# A minibinder against Alistipes cysteine dioxygenase

The target is cysteine dioxygenase from Alistipes, or possibly one domain of it.

Target sequence: MFRRSRGLRGFLLRPAGDEHPLTAFDDYSATAYRRTYLGRSPETGWEAIVMSWQEGNRTSIHAHPQFAGYHFADGTFRLEIFEPAAGGAARLTESAVVEGPCAFFAVGAPGRFDNHIHRITCLSDTGHSLHVYSDDALRGEVYREE

Starting binder: MKRVRLTLKVRMINPETGEEKEETFVRVVEVPDEVAEMLQEGAKGMKNRLREVADKLKGHEYEVSAEILD

Backbone model:
Amino acid sequence: MFRRSRGLRGFLLRPAGDEHPLTAFDDYSATAYRRTYLGRSPETGWEAIVMSWQEGNRTSIHAHPQFAGYHFADGTFRLEIFEPAAGGAARLTESAVVEGPCAFFAVGAPGRFDNHIHRITCLSDTGHSLHVYSDDALRGEVYREE
Amino acid sequence: MKRVRLTLKVRMINPETGEEKEETFVRVVEVPDEVAEMLQEGAKGMKNRLREVADKLKGHEYEVSAEILD
Repeated sequence: MFRRSRGLRGFLLRPAGDEHPLTAFDDYSATAYRRTYLGRSPETGWEAIVMSWQEGNRTSIHAHPQFAGYHFADGTFRLEIFEPAAGGAARLTESAVVEGPCAFFAVGAPGRFDNHIHRITCLSDTGHSLHVYSDDALRGEVYREE
Repeated sequence: MKRVRLTLKVRMINPETGEEKEETFVRVVEVPDEVAEMLQEGAKGMKNRLREVADKLKGHEYEVSAEILD
């Protein structure tokens, strides 16, 4: 039985590097982050998206398909990790503020869309991230906070 | 169970100076055999896709890979 990953610290990686931000992706949303869709691999259906953030942009509490990989190229973000709770709710288990550049990998159960429950909030004026998913990320389950 | 090395490689070019920077992020995970094969195939397909859309990445090059270690 494959175990789901739950911990932020097990997946967050920091480079010894410098910042070369995705700032040319400068079409932002005042109320939610902006997705620039890069498409799906025709062979496997894995998808890639660039996300452009302004201060206060915040995702839902949501889950993912089996594989998720993120590169936070620049900006400062609050990353919140959740575990499922009763009645379609999720319980906060970990919160961290991170500054790009950094990366994060999560590997969960195949064929499911309830892996790696998180919420991301942009804390800086702008921020940018590249996201790679093994399937359509918009199928990820959405939760309310307990 | 198999061990899989997941790699994200990012190469960036400052368009004003021509300066190049490369960063590599690595994580090893332990997963069932079926998952390891899916990761390897998925990462290979995404490497090809990211090459196909390199112009949309505005000077950045991204490569995701998965290598089975066992």

All structures and effects on binding described here are computational predictions, not measurements.

## 1. Phe25Val and Arg27Phe

Both mutations fall in the binder's second strand, where Phe25 rests against target His71, Cys102 and Ala103, and Arg27 against target Phe105. Compared with the starting design, which is the first parent, the pair produces much looser predicted binding.

Phe27 reaches target Ala103, Phe104 and Phe105, but Val25 keeps only Ala103, and binder Glu23 leaves target Pro101. Losing the ring at position 25 may cost more than the new ring returns, though neither mutation is tested alone.

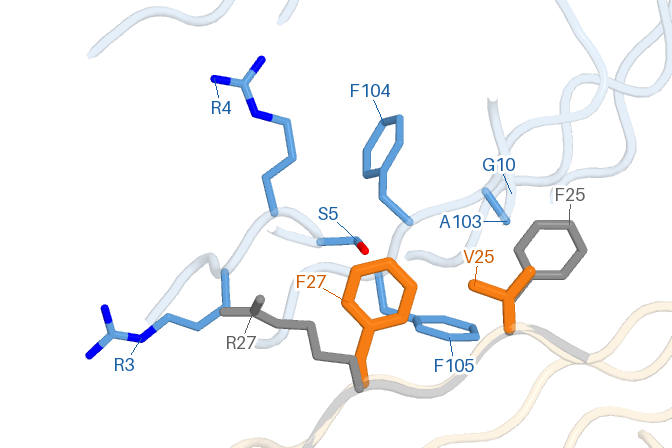
Phe25Val and Arg27Phe with target Ala103, Phe104 and Phe105, showing old side chains in gray, new ones in orange and target residues in blue. The close-ups each come from a single predicted structure, whose polar contacts are dashed; some don't hold up in repeat predictions, and the text doesn't count them.

## 2. Lys56Pro

Lys56, at the end of the binder's helix, lies against target Leu38. The computed result for Lys56Pro is far weaker binding.

Pro56 makes no lasting contact, the binder shifts, and its Arg49 loses a hydrogen bond to the target Leu38 backbone. Proline lacks an amide hydrogen and probably distorts the helix end.

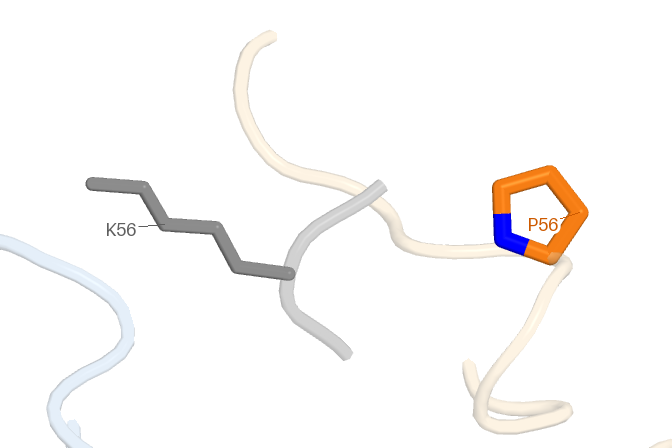
Lys56Pro, with the old binder overlaid on the new pose and no target residue near enough to draw.

## 3. Arg49Met

Arg49, in the binder's helix, hydrogen-bonds to the target Leu38 backbone and touches target Arg40 and Ser41. Per the model, Arg49Met probably boosts affinity, and this design becomes the parent.

Met49 lies along target Gly39, Arg40 and Ser41, while binder Lys56 takes over the backbone hydrogen bond. Methionine plausibly preserves the packing without placing a positive charge beside the target's arginine.

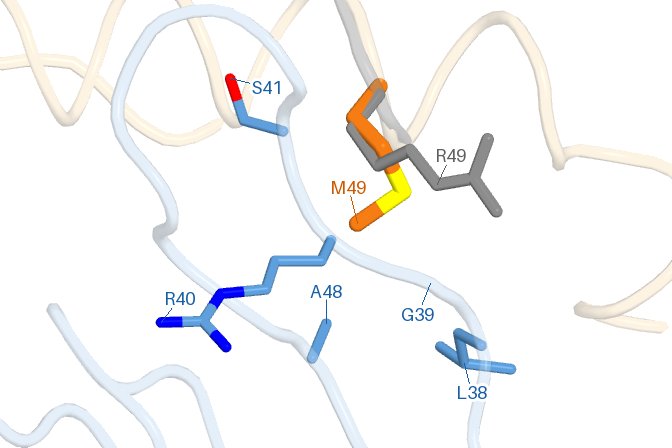
Arg49Met with target Leu38, Gly39, Arg40, Ser41 and Ala48.

## 4. Leu57Tyr

Binder Leu57, in the loop after the helix, contacts target Leu38. The modelled interaction suffers badly with Leu57Tyr.

Tyr57 touches target Phe25 as well as Leu38, but binder Lys56 no longer rests against Leu38. The rigid ring may crowd its neighbour, so an added contact need not be a gain.

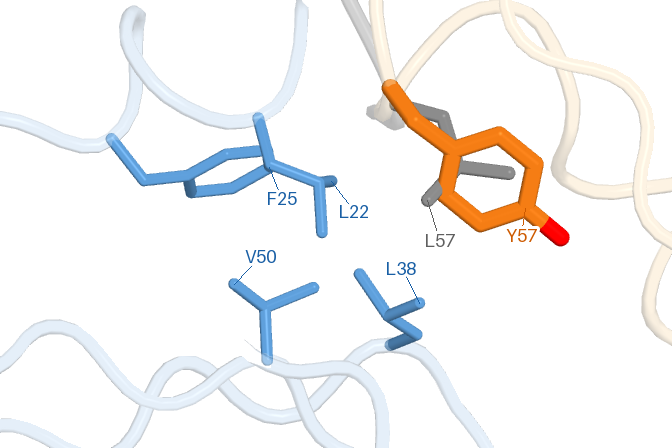
Leu57Tyr with target Leu22, Phe25, Leu38 and Val50.

## 5. Glu30Gln

Glu30, in the binder's second strand, has no persistent contact with the target. According to the prediction, the Glu30Gln variant binds about as well as the parent, which is retained.

The binder moves, but Gln30 also stays clear of the target, suggesting that this charge matters little.

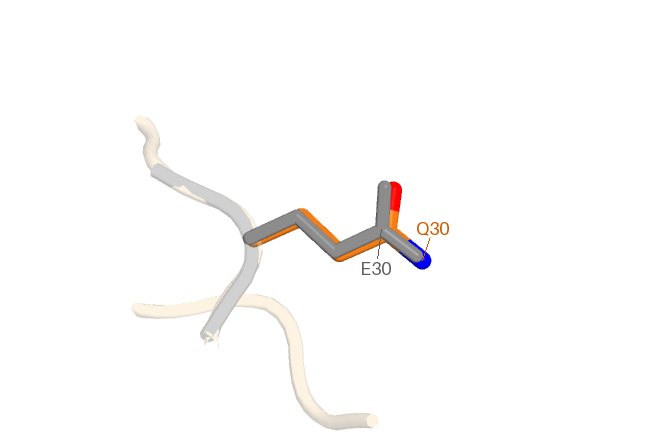
Glu30Gln, with no target residue near enough to draw.

## 6. Leu57Met

Methionine replaces binder Leu57, the loop residue against target Leu38. Relative to the parent, Leu57Met produces roughly equivalent predicted binding and is not adopted.

Met57 keeps the contact, and binder His60 forms a hydrogen bond to the target Pro21 backbone. A flexible, nonpolar side chain of similar size seems an adequate substitute.

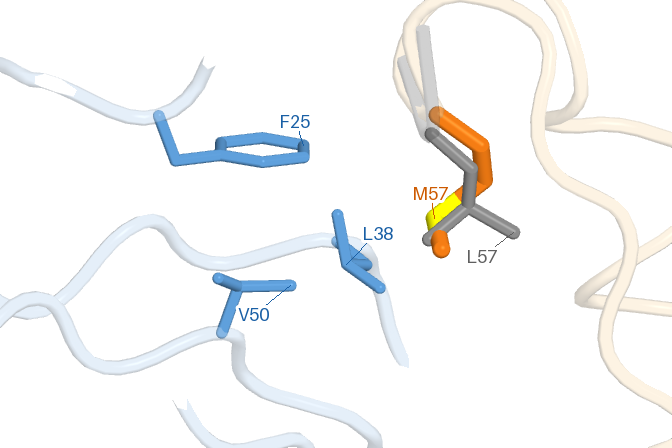
Leu57Met with target Phe25, Leu38 and Val50.

## 7. Leu50Gln and Leu57Gln

Leu50, in the binder's helix, grazes target Leu38 and Ala48, while binder Leu57 sits against Leu38. The calculation gives much weaker binding for the two glutamines.

Gln50 only brushes target Val132, and Gln57 skims target Leu22, Phe25, Leu38 and Leu130. The binder shifts, gaining contacts with target Phe11 and Leu12 while its first strand leaves target Phe67 and Phe105. Polar amides probably suit this oily surface poorly, though their separate effects are unknown.

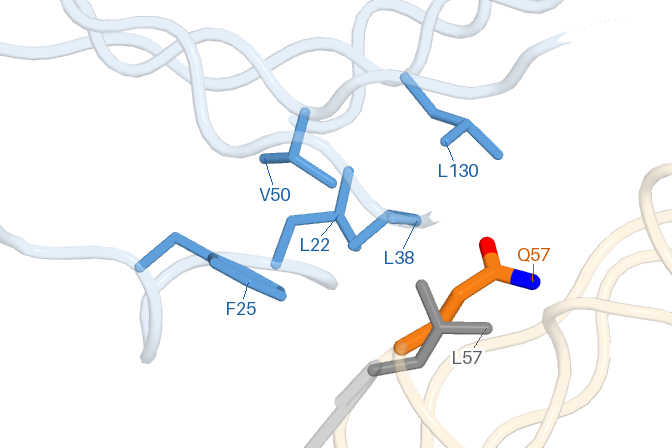
Leu57Gln with target Leu22, Phe25, Leu38, Val50 and Leu130.

## 8. Lys58Arg

Lys58, in the same binder loop, touches target Ala24 and Phe25. In the model, Lys58Arg probably does not alter affinity, and the parent stands.

Arg58 keeps the positive charge and touches only Ala24, so the Phe25 contact appears dispensable.

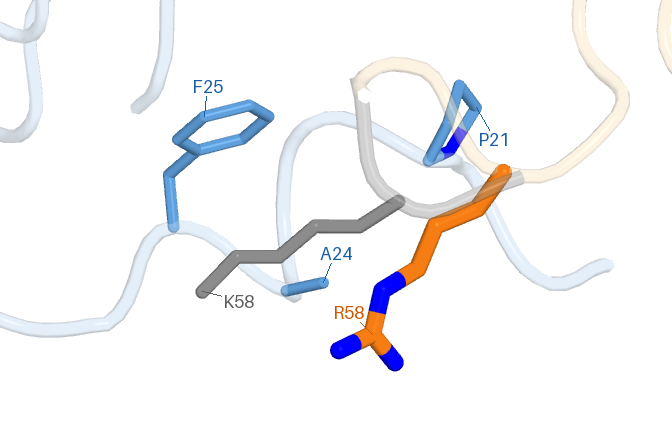
Lys58Arg with target Pro21, Ala24 and Phe25.

## 9. Leu6Met

Leu6, in the binder's first strand, meets target Phe67 and Phe105. The predicted interaction is essentially unaffected by Leu6Met, which is left behind.

The binder settles differently, with Met6 touching only Phe67 and binder Leu8 also leaving Phe105. The contacts do not explain why these losses cost so little.

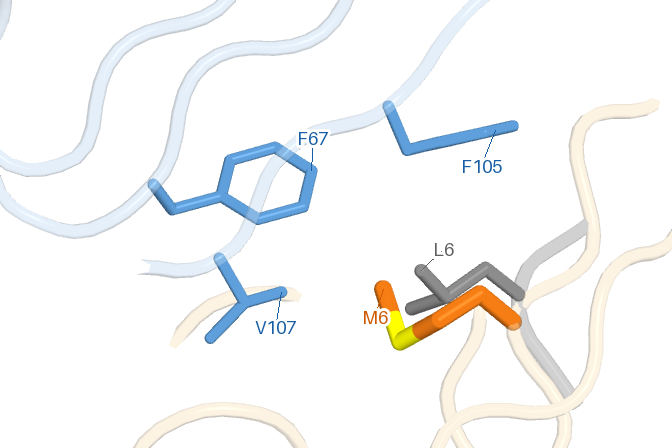
Leu6Met with target Phe67, Phe105 and Val107.

## 10. Leu57Arg

Arginine now takes the place of binder Leu57 beside target Leu38. The Leu57Arg variant is predicted to bind far worse than the parent.

Arg57 merely grazes target Ala24. Binder Val53 gains contact with Leu38, but binder Lys56 loses both its packing and its hydrogen bond there. The charged group likely avoids the nonpolar patch and unsettles the helix end.

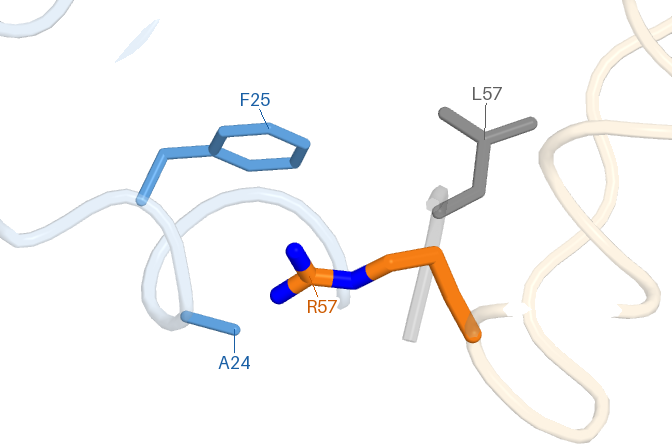
Leu57Arg with target Ala24 and Phe25, the old binder overlaid on the new pose.

## 11. His60Val

His60, in the binder's third strand, leans on target Pro21. Compared with the parent, His60Val produces tighter predicted binding and is carried forward alongside Met49.

Val60 touches the same proline, so the contacts alone do not account for the gain. Valine favors strand conformations, and its nonpolar surface may better match the proline ring.

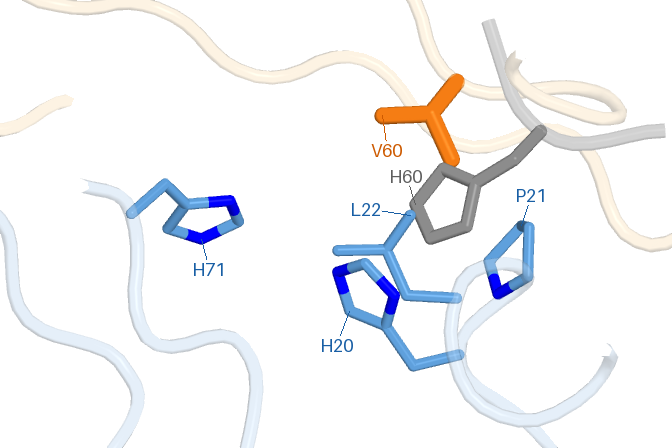
His60Val with target His20, Pro21, Leu22 and His71.

## 12. Arg27Tyr and Tyr62Val

Binder Arg27 has no stable target contact in this parent. Tyr62, in the binder's third strand, hydrogen-bonds to target His71 and nestles against it and Leu130. Weaker binding is computed for the double mutant.

Tyr27 finds target Phe11, and the shifted binder picks up contacts with target Leu22, Ala68 and Leu130. Val62, however, scarcely reaches Leu130 and loses His71. Removing the tyrosine's ring and hydroxyl is a plausible cause, but that mutation is not isolated.

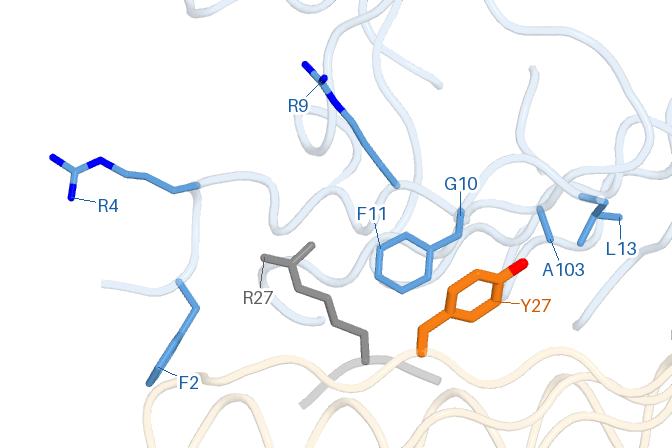
Arg27Tyr with target residues including Phe11, Leu13 and Ala103.

## 13. Ala43Arg and Leu57Phe

Ala43, in the binder's helix, lightly touches target Phe105, and binder Leu57 contacts target Leu38. Per the model, Ala43Arg with Leu57Phe probably lowers affinity sharply.

The binder cannot be placed reliably, so no new contacts can be assigned. A ring at position 57 recalls the poor result with tyrosine, but the long, charged Arg43 could also be responsible.

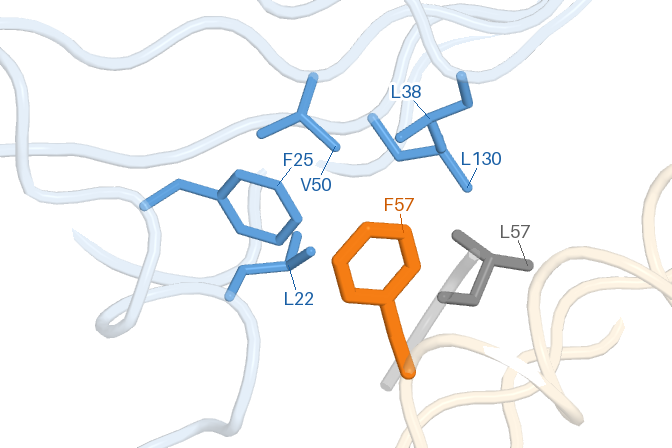
Leu57Phe with target Leu22, Phe25, Leu38, Val50 and Leu130.

## 14. Glu23Tyr

Glu23, in the binder's second strand, lies against target Pro101. The computed interaction is about the same with Glu23Tyr, so glutamate stays.

Tyr23 keeps that contact, and binder Val60 adds one with target Leu22. The position seems indifferent between an acid and an aromatic ring.

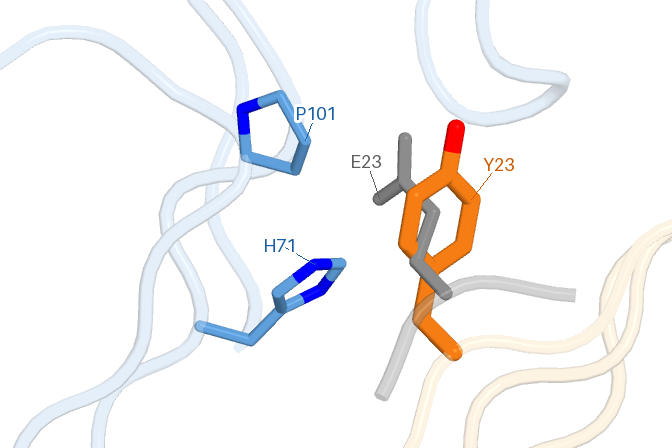
Glu23Tyr with target His71 and Pro101.

## 15. Val53Phe and Lys56Val

In the binder's helix, Val53 touches target Leu38 and Ala48, while Lys56 lies against Leu38 and hydrogen-bonds to its backbone. According to the prediction, this variant binds worse than the parent.

Phe53 spreads over target Leu38, Gly39 and Arg40, while Val56 hardly reaches Leu38. The binder shifts, and its Met49 leaves target Arg40 and Ser41. Crowding by the ring, loss of the hydrogen bond, or both may be responsible.

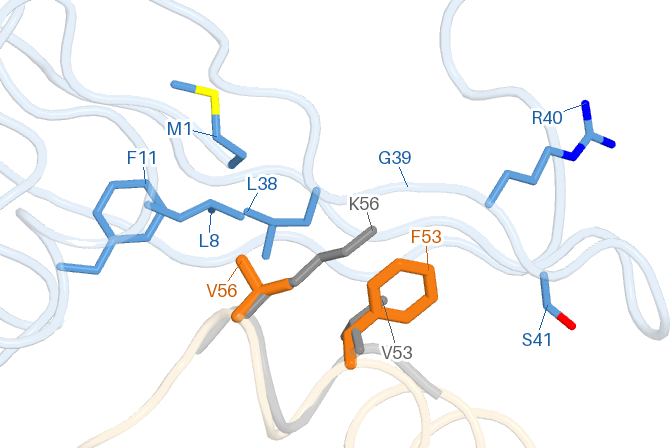
Val53Phe and Lys56Val with target residues including Leu38, Gly39, Arg40 and Ser41.

## 16. Arg27Lys and Met49Val

Binder Arg27 lacks a regular target partner, whereas binder Met49 now spans target Arg40, Ser41, Trp46, Glu47, Ala48 and Val132. Together the mutations produce predicted binding equivalent to that of the parent, which is kept.

Lys27 just brushes target Met1, Val49 retains Trp46 and Glu47, and binder Val53 adds target Gly39. The earlier gain at position 49 may therefore owe more to removing charge than to methionine's reach, although the accompanying mutation leaves this uncertain.

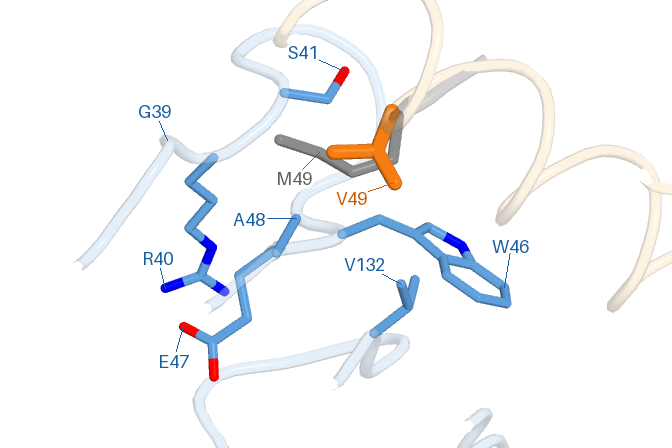
Met49Val with target Arg40, Ser41, Trp46, Glu47, Ala48 and Val132.

## 17. Leu6Trp and Lys21Arg

In this parent, binder Leu6 only skims target Phe105, and Lys21, in the binder's second strand, makes no consistent contact. Tighter binding is computed for the pair, which becomes the parent.

Trp6 covers target Ala103 and Phe105, while Arg21 lies against target Gly17 and Asp18 and hydrogen-bonds to their backbone. As the binder shifts, its Met38 gains target Val107 and its Lys58 leaves target Phe25. Either the broad indole or the new hydrogen bonds could explain the improvement.

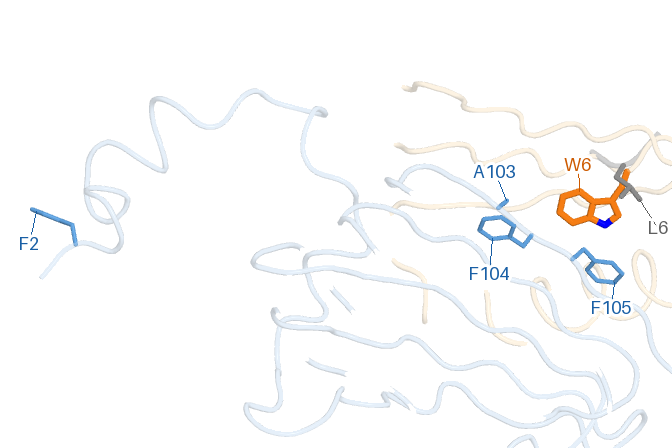
Leu6Trp with target Phe2, Ala103, Phe104 and Phe105.

## 18. Arg21Lys

This reversion keeps binder Trp6 but removes the arginine bonded to target Gly17 and Asp18. The model indicates that Arg21Lys probably leaves affinity unchanged, and the parent keeps Arg21.

Lys21 barely reaches Asp18, and Trp6 loses target Ala103. Since the hydrogen bonds appear expendable, tryptophan against target Phe105 is the likelier source of the preceding gain.

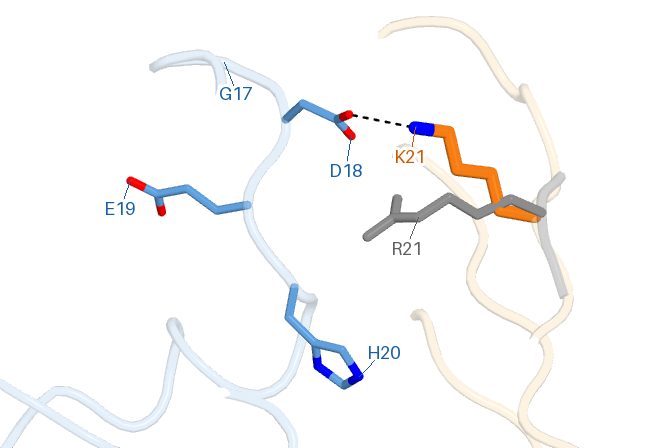
Arg21Lys with target Gly17, Asp18, Glu19 and His20.

## What the predictions favor

Design 17 is the best overall, carrying Leu6Trp, Lys21Arg, Arg49Met and His60Val. Its interface is modelled with confidence, and its predicted binding is far better than that of the starting design.

Final binder: MKRVRWTLKVRMINPETGEEREETFVRVVEVPDEVAEMLQEGAKGMKNMLREVADKLKGVEYEVSAEILD

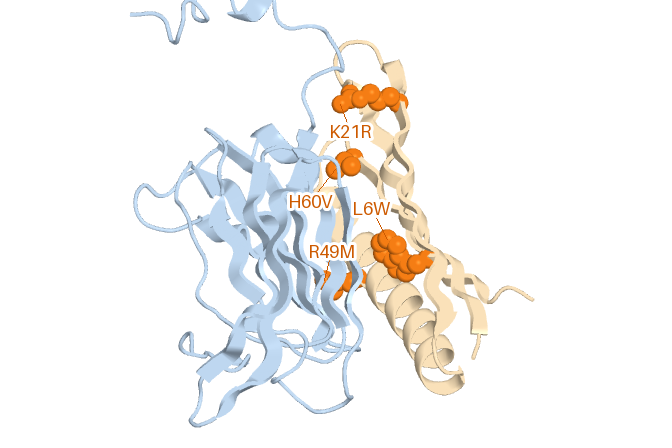
The final complex, with the target in pale blue, the binder in pale orange and the mutated side chains as orange spheres.

The predictions favor largely nonpolar coverage of the target's strands. On the binder's sheet, that means tryptophan at position 6 against target Phe105 and valine at 60 against target Pro21. Binder Phe25 and Tyr62, both touching target His71, appear worth keeping, though each is replaced only in a double mutant. Binder positions 21, 23, 30 and 58 tolerate the substitutions tried.

Along the binder's helix, Met38, Leu39 and Met46 cover target Trp46, Phe67, Phe105, Val107 and Val132, but are never varied. Position 49 favors an uncharged, nonpolar side chain beside target Arg40. Target Leu38 is the most sensitive site tested, and is best served by binder Val53, Lys56 with its hydrogen bond, and leucine or methionine at 57.

The predictions argue against proline at binder position 56 and tyrosine or arginine at 57. With less certainty, they also disfavor phenylalanine at 53 or 57, glutamine at 50 or 57, and shrinking the aromatic side chains at 25 and 62.